Minibinder variants against Formosa methylmalonyl-CoA mutase

Target sequence: MERTENTDQAILLQAKTLADIFATQEGRRPRLLLSNLNKADETNYEKHIATAYADIGFDVDLAPLFQNPKDIAKQAIENDVHAIHLHALTPKTTAMVSEITSSLLDYDREDILIVVDGNDLSETDNKTLNDYGVHILLQPNTSTQSAAISILKALTA

Starting minibinder sequence: SFRDLLSPEDREEYRKVLAERQRLKREHREFREAADGYLRIVKAFAREPESFRIALRALLYFIRSQ

Predicted structure:
Amino acid sequence: MERTENTDQAILLQAKTLADIFATQEGRRPRLLLSNLNKADETNYEKHIATAYADIGFDVDLAPLFQNPKDIAKQAIENDVHAIHLHALTPKTTAMVSEITSSLLDYDREDILIVVDGNDLSETDNKTLNDYGVHILLQPNTSTQSAAISILKALTA
Amino acid sequence: SFRDLLSPEDREEYRKVLAERQRLKREHREFREAADGYLRIVKAFAREPESFRIALRALLYFIRSQ
């Protein structure tokens, strides 16, 4: 328990440090649009994710529930975000990712990173998501701190 | 899309140049408009990979020098 807590504190410090470095180089905080794709998700887990990103130093925008893919992309472009985190993807919603990435291409905004987490995704689903242009496919149970580190490393690479 | 004409490496470099374009400040709209105009020229070279890469790097240099 204490070792796990110390490791979590180190990961959080690393994430905060990377966010500060990015903000210095970029001229603003890393900005992320969080979109919950699981319509049946009645928990506050989305808010927990958003709070964790904010604690690290991200500016976090929340997509309205039930927003269609083109409007998700539009919100990301209008707010000039660095990344979109699509939460709770399922095999039935993978096509939404393609619609989002296609919309970004239409506006020459494929620089916006696409980050996805989900459950029950097969190896075929993962390959399809990569073909759609997903930059970061988070493994199950990946912490928000670890996700933030991956995002910040990808944005600075 | 012109992107289908690009190698994976050229597509990734193109994406990175777009990210650099977003760093141009709003108060420097003239420079952002110039970069967007140049971007149209870069896309026109998609069928000629060597010319595309040269044009893309020239655009990146312009962006970073602002």

The target was methylmalonyl-CoA mutase from Formosa, possibly a single domain of it, and the binder had 66 residues. The site was largely acidic, formed by the target's loop of D108, R109, E110 and D111 together with L105, D80 and E26. Nothing here was measured: all structures and effects on binding were computed.

The starting binder faced the site mainly with its first helix, through Y14, R15, L18, R21, Q22 and R23. It also reached the target with R3 in its N-terminal loop and with L39 and K43 in its second helix. Each mutant of the binder was made from the running best, initially this design, and compared with it.

Mutant 1 combined R15K and L39P. R15 had rested against target E110 and D111, and L39 against target D108. The pair was predicted to weaken binding greatly and was dropped. No reliable placement on the target emerged. Proline lacks the backbone NH needed for helical hydrogen bonding and may have disrupted the second helix, though the shorter lysine could also have contributed.

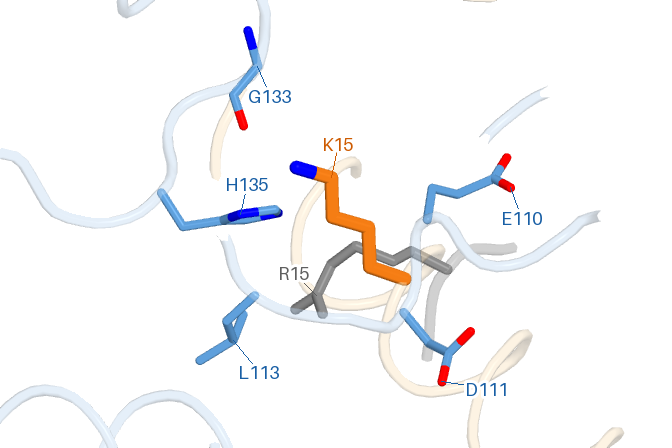
R15K laid onto the earlier pose near target E110, D111 and H135, with the old side chain in gray, the new one in orange and target residues in blue. Only one of the repeated predictions is pictured each time, with dashes for its possible hydrogen bonds; the text follows the consensus of the predictions, so the two can differ.

Mutant 2 carried Q22R and R23H. Q22 had hydrogen-bonded to target D80 and lain against R109, while R23 had formed a salt bridge with target E26. The predicted effect was positive, and this became the running best. R22 touched target H82 and engaged D111 through a salt bridge and a backbone hydrogen bond. H23 hydrogen-bonded to target E26, and binder R21 gained a salt bridge to D111. The added charge pairing probably outweighed placing R22 near the target's R28 and R109.

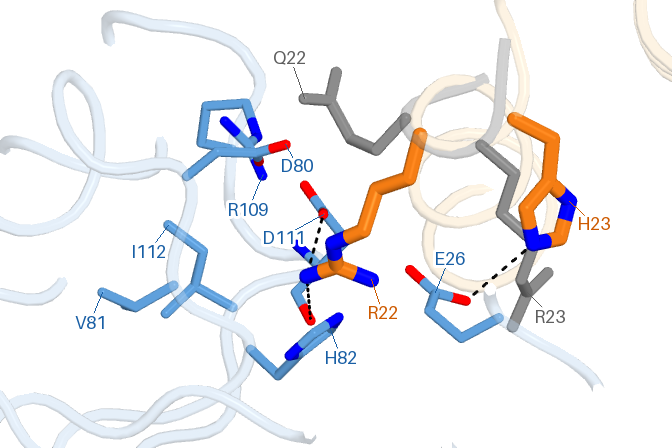
Q22R and R23H with target E26, D80, H82, R109 and D111.

Mutant 3 introduced R22H, H23R, E27R and R29P. R22 had paired with target D111 and H23 with target E26, whereas E27 and R29 had no steady contacts. The set was predicted to be beneficial and was carried forward. H22 hydrogen-bonded to target D80 and R109, R23 regained its salt bridge, R27 grazed target E26 and G27, and P29 made no lasting contact. Binder R26 now leaned on target R28, while L18 lost contact with target D111 and R21 lost its bond to the D108 backbone. Less repulsion around target R109 may have helped, but no single mutation could be credited.

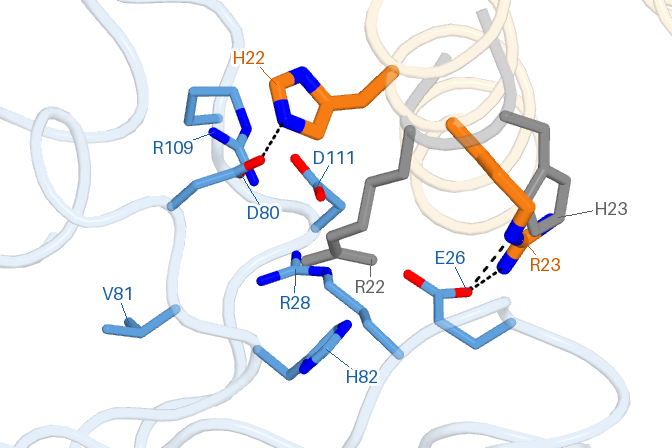
R22H and H23R with target E26, R28, D80, R109 and D111.

In mutant 4, the mutations were L5V, R15L, H22R and K43E. L5 had no steady partner, R15 had touched target E110, D111 and H135, H22 had bonded to D80 and R109, and K43 had formed a salt bridge with D108. This mutant was far inferior by the score, so mutant 3 remained the running best. Its position on the target was uncertain. Reversing the charge next to target D108 and removing an arginine beside the same acidic loop were plausible causes.

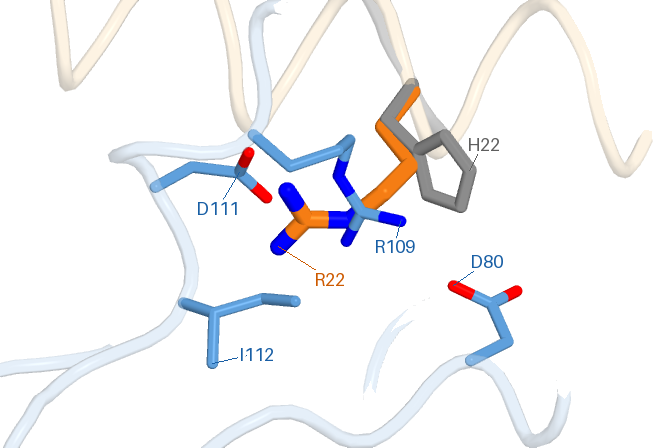
H22R laid onto the earlier pose, with target D80, R109 and D111.

Mutant 5 paired R3L with R27H. R3 had made salt bridges to target D108 and E110 and a hydrogen bond to the L105 backbone, while R27 had only brushed target E26 and G27. The mutations were predicted to be very harmful. The complex could not be modelled with confidence. Leucine can make none of those polar side-chain interactions, which made R3L the likelier cause.

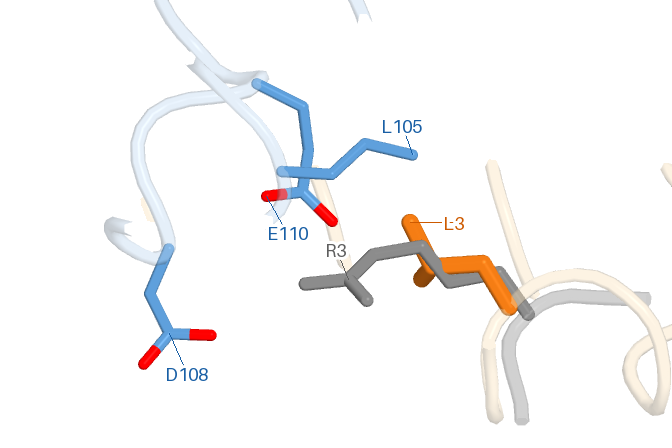
R3L overlaid on the earlier pose beside target L105, D108 and E110.

Mutant 6 changed two neighbors, with R26V and R27K. R26 had formed a salt bridge with target D80 while lying against the like-charged R28, and R27 had lightly touched target E26 and G27. The predicted effect was strongly negative. V26 scarcely reached D80, and K27 had no steady contact. Binder R15 gained contacts with target L113 and A154, but R3 lost its hold on L105 and D108. Such distant changes suggested that the binder had shifted on the site.

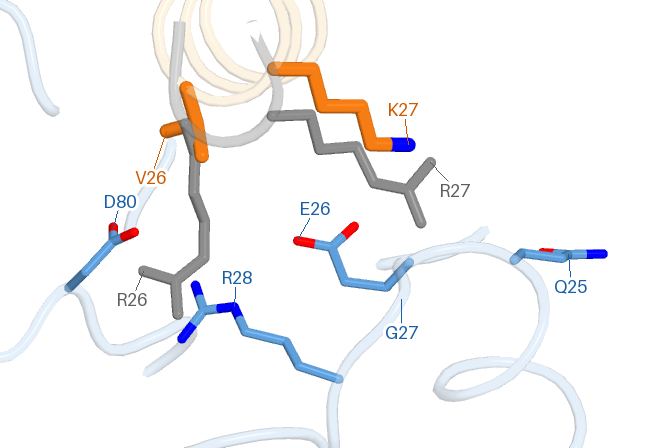
R26V and R27K with target Q25, E26, G27, R28 and D80.

Mutant 7 contained R3E and R15V. Both arginines had touched target E110, with R3 also reaching L105 and D108, and R15 reaching D111 and H135. Binding was predicted to weaken sharply. No dependable pose was found. Glutamate would probably be repelled by the carboxylates that had attracted R3, and valine is short and poorly suited to a helix.

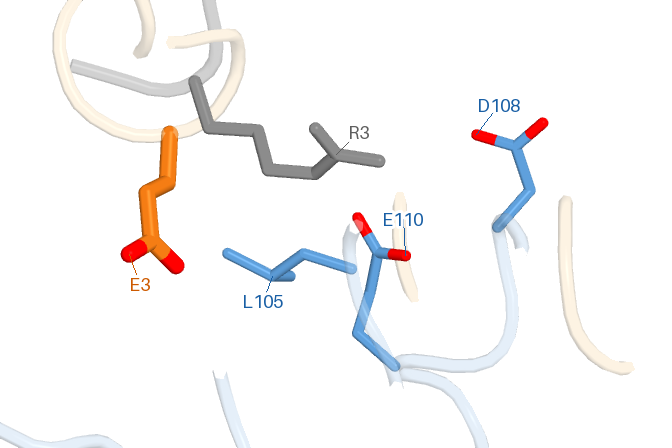
R3E placed on the earlier pose, with target L105, D108 and E110.

Mutant 8 made the substitutions R3F and R23K. R3 had bridged to target D108 and E110, and R23 to target E26. Together they were predicted to be highly deleterious. F3 only grazed target L105, K23 only grazed Q25 and E26, and the salt bridges at both positions were gone. Their loss probably explained the result, and keeping a positive charge at position 23 had not preserved its pairing.

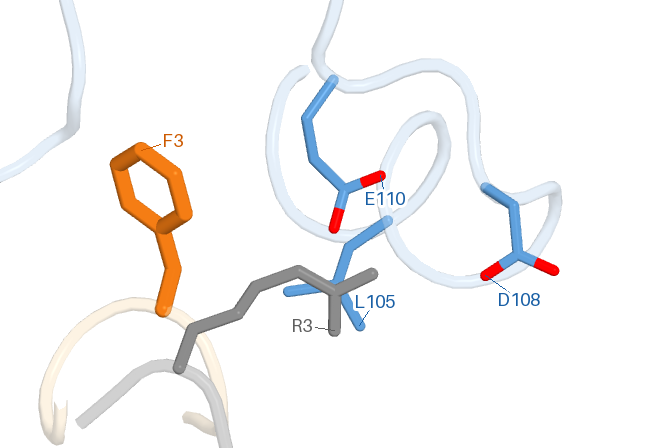
R3F with target L105, D108 and E110.

Mutant 9 brought together R3H and H22Y. R3 had held target L105, D108 and E110, and H22 had bonded to D80 and R109. By the score, it was far inferior to the running best. Its binding geometry was unresolved. Histidine is shorter than arginine and mostly neutral, so it probably could not span the two acids, while tyrosine may have been too bulky at position 22.

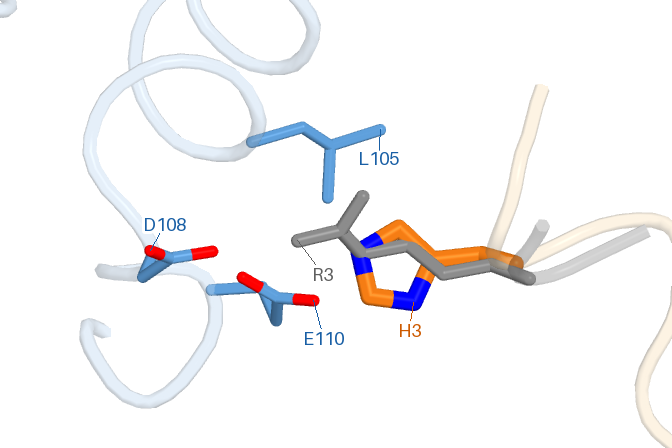
R3H superimposed on the earlier pose near target L105, D108 and E110.

Mutant 10 carried R11V and A19G in the first helix. R11 had made only glancing contact with target L105, as had A19 with target D111. The pair was predicted to weaken binding substantially. V11 had no steady contact and G19 still brushed D111, but binder R3 lost its contacts with L105 and its salt bridge to D108. Both new residues favor helices less than those they replaced, so a less stable helix may have displaced the preceding loop.

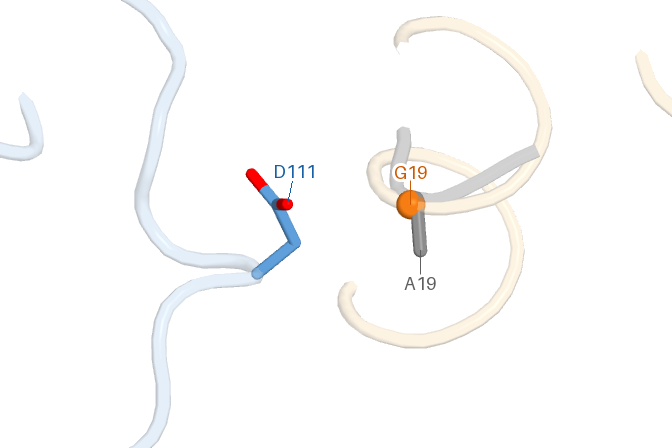
A19G beside target D111.

Mutant 11 combined R3Y, Y14N, H22D and K43Y. R3 and K43 had both paired with target D108, Y14 had lightly touched D108 and E110, and H22 had bonded to D80 and R109. A large negative effect was predicted. The binder had no well-defined placement. Losing both positive partners of D108 and putting an acid near D80 probably spoiled the charge match.

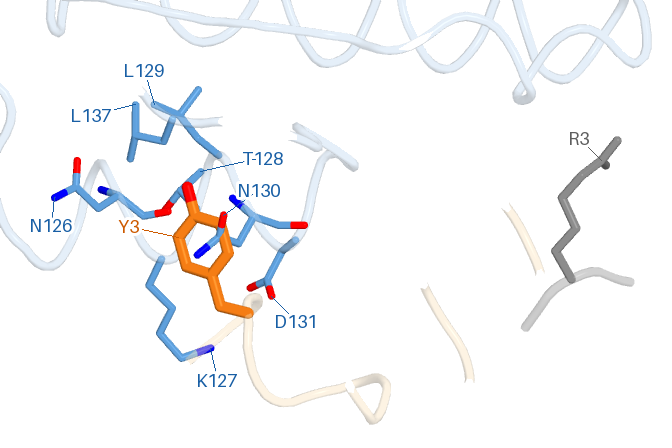
R3Y laid onto the earlier pose, with target N126 through D131 and L137.

Mutant 12 consisted of F2V and H22R. F2 had no steady target contact, while H22 had sat against target D80 and R109. The combination was predicted to be strongly deleterious. No trustworthy pose resulted, and the contacts did not explain why. Arginine had been accommodated at position 22 in mutant 2, so either its changed surroundings or the loss of F2 may have mattered.

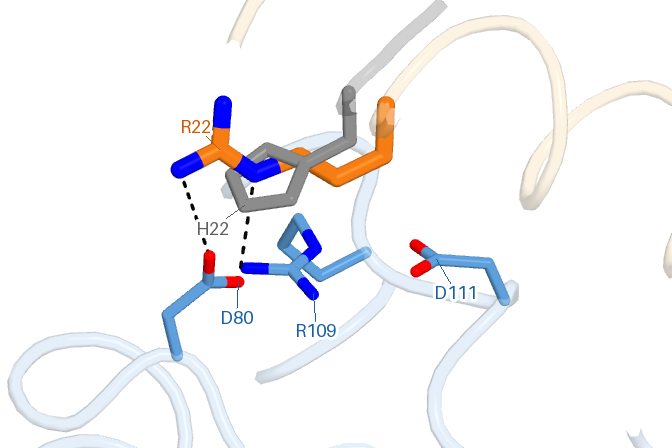
H22R with target D80, R109 and D111.

In mutant 13, Y14F accompanied L39Y. Y14 had skimmed target D108 and E110, and L39 had rested on D108. These mutations were predicted to do considerable harm. The modelled complex was unreliable. A tyrosine at position 39 might have crowded D108, or the Y14 hydroxyl might have mattered more than its light contacts suggested.

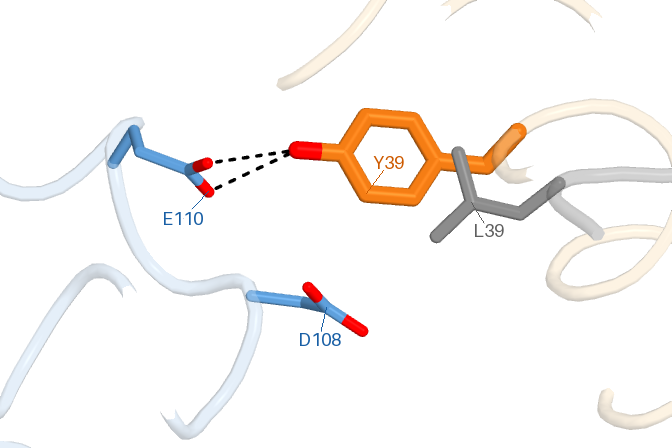
L39Y with target D108 and E110.

Mutant 14 introduced R15M and R27V. R15 had lain along target E110, D111 and H135, and R27 had just reached target E26 and G27. The result was markedly inferior by the score. The binder could not be placed with any certainty. Removing two positive charges probably reduced its attraction to the acidic surface, even though neither arginine had formed a salt bridge.

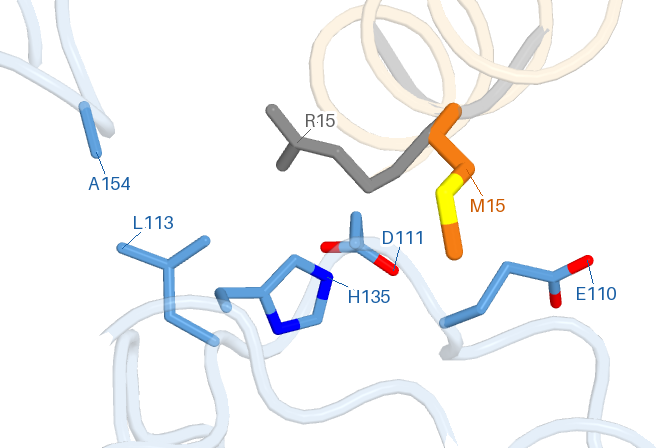
R15M overlaid on the earlier pose, with target E110, D111 and H135.

Mutant 15 carried L18P, A19Q, R23E and L39A. L18 had contacted target E110, A19 had brushed D111, R23 had paired with E26, and L39 had touched D108. Much weaker binding was predicted. There was no convincing pose to inspect. A proline within the first helix and a charge reversal facing target E26 were the most plausible liabilities.

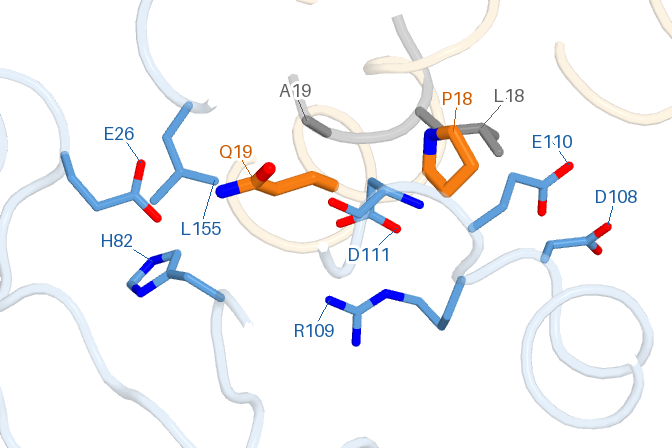
L18P and A19Q laid onto the earlier pose near target E26 and D108 through D111.

Mutant 16 paired K16D with H22F. K16 had touched target A157, and H22 had hydrogen-bonded to target D80 and R109. The predicted effect was large and negative. How this mutant would sit remained unclear. Phenylalanine cannot replace the histidine's hydrogen bonds and aspartate added negative charge near an acidic site, so either could have been responsible.

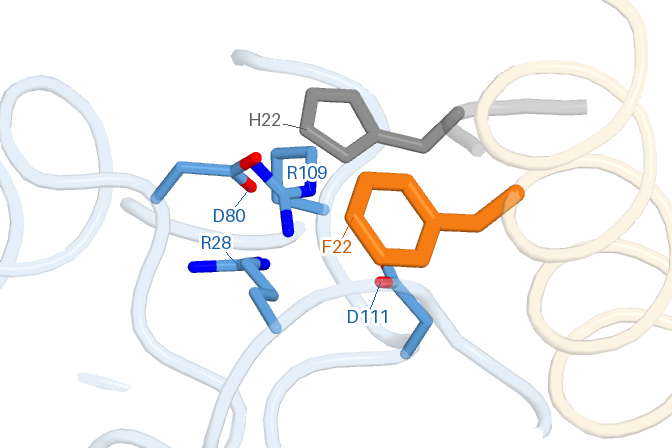
H22F with target R28, D80, R109 and D111.

Mutant 17 contained R3F, H22K, R23K and R26W. R3 had formed salt bridges with target D108 and E110, R23 with E26, and R26 with D80, while H22 had bonded to D80 and R109. The set was predicted to be severely deleterious. It gave no reliable complex. It included both mutations of mutant 8, which may have been enough, so the effects of the other two could not be judged.

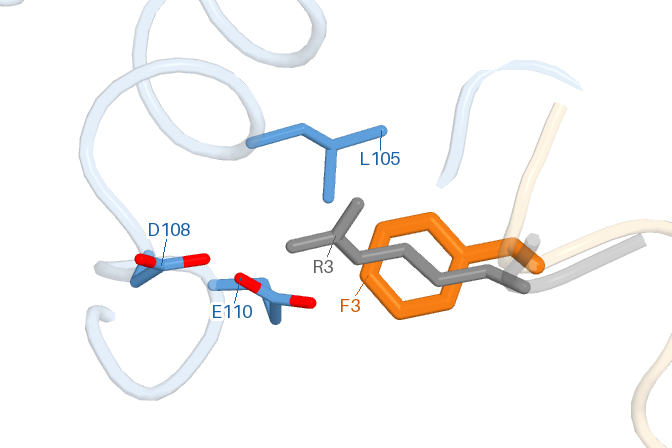
R3F placed on the earlier pose beside target L105, D108 and E110.

Mutant 18 combined R11M, K16I, L18K and H22N. R11 had grazed target L105, K16 had touched A157, L18 had rested on E110, and H22 had engaged D80 and R109. It was greatly inferior by the score. Its orientation on the target was undetermined. The altered pattern of charged and nonpolar residues may have disturbed the first helix, but the contacts pointed to no single cause.

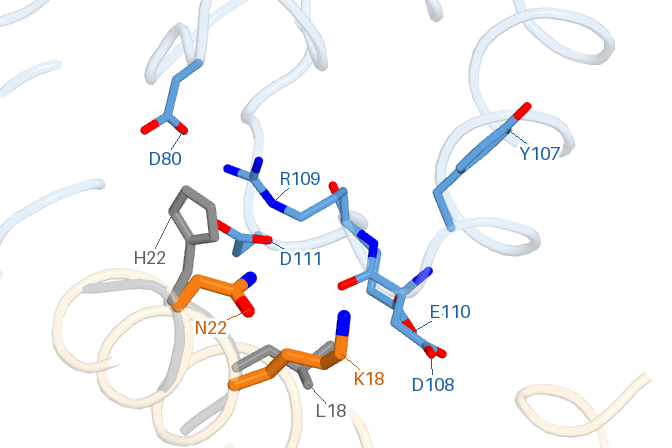
H22N and L18K superimposed on the earlier pose, with target D80 and Y107 through D111.

Mutant 19 carried H22Q and F31A. H22 had hydrogen-bonded to target D80 and R109, while F31, in the second helix, had no steady target contact. The pair was predicted to strengthen binding, and it replaced mutant 3 as the running best. Q22, the starting residue, bonded to D80 and lay against R109. Binder Y14 settled against target E110, L18 regained D111, and R21 again bonded to the D108 backbone. The first helix appeared to sit more snugly, though either mutation might have caused this.

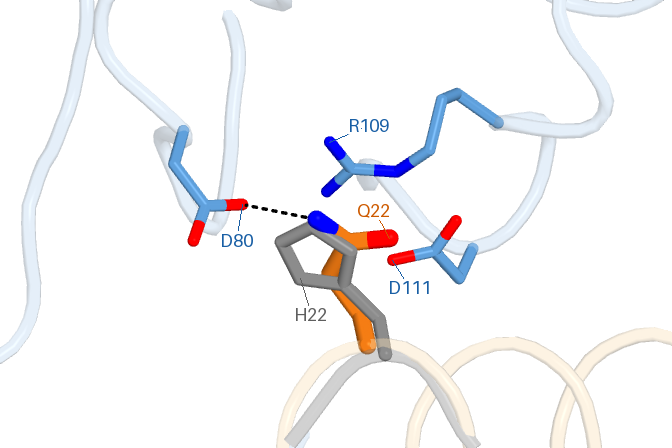
H22Q with target D80, R109 and D111.

Mutant 19 was the best design overall: SFRDLLSPEDREEYRKVLAERQRLKRRHPEAREAADGYLRIVKAFAREPESFRIALRALLYFIRSQ

It was far superior to the start by the score, and its interface was predicted with confidence. Positions 22 and 23 had returned to their starting residues, leaving E27R, R29P and F31A as the net changes. Of these, only R27 made steady contact, hydrogen-bonding to the backbone of target Q25 and E26. The other two may have acted through the binder's shape, but none was tested alone.

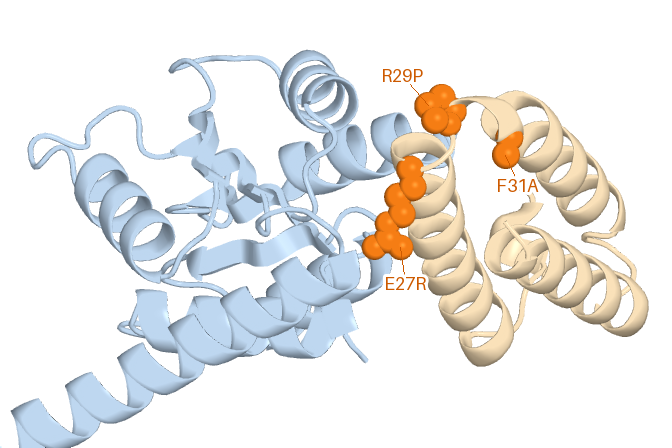
The whole final complex, with the target in pale blue, the binder in pale orange and side chains that differ from the start as orange spheres.

Overall, the predictions favored long, positively charged side chains facing the target's acids: binder R3 at D108 and E110, K43 at D108, and R23 at E26. They also favored arginine at binder position 15 against target E110 and H135, at 26 against R28, and at 27 by the Q25 and E26 backbone. Binder Y14, L18 and L39 supplied aromatic and aliphatic packing on the acidic loop, while R21 bonded to its backbone. At position 22, the best designs had a medium-sized polar residue, glutamine or histidine, able to hydrogen-bond to target D80 without repelling R109.

The predictions disfavored every mutant that replaced R3 or R15, as well as those that added acids facing the site, put phenylalanine or tyrosine at position 22, or placed proline or glycine in the contacting stretches of helix. Proline was tolerated at position 29, which made no steady contact. Because mutations always came in groups, these preferences were inferred from combinations and were best supported where several mutants agreed.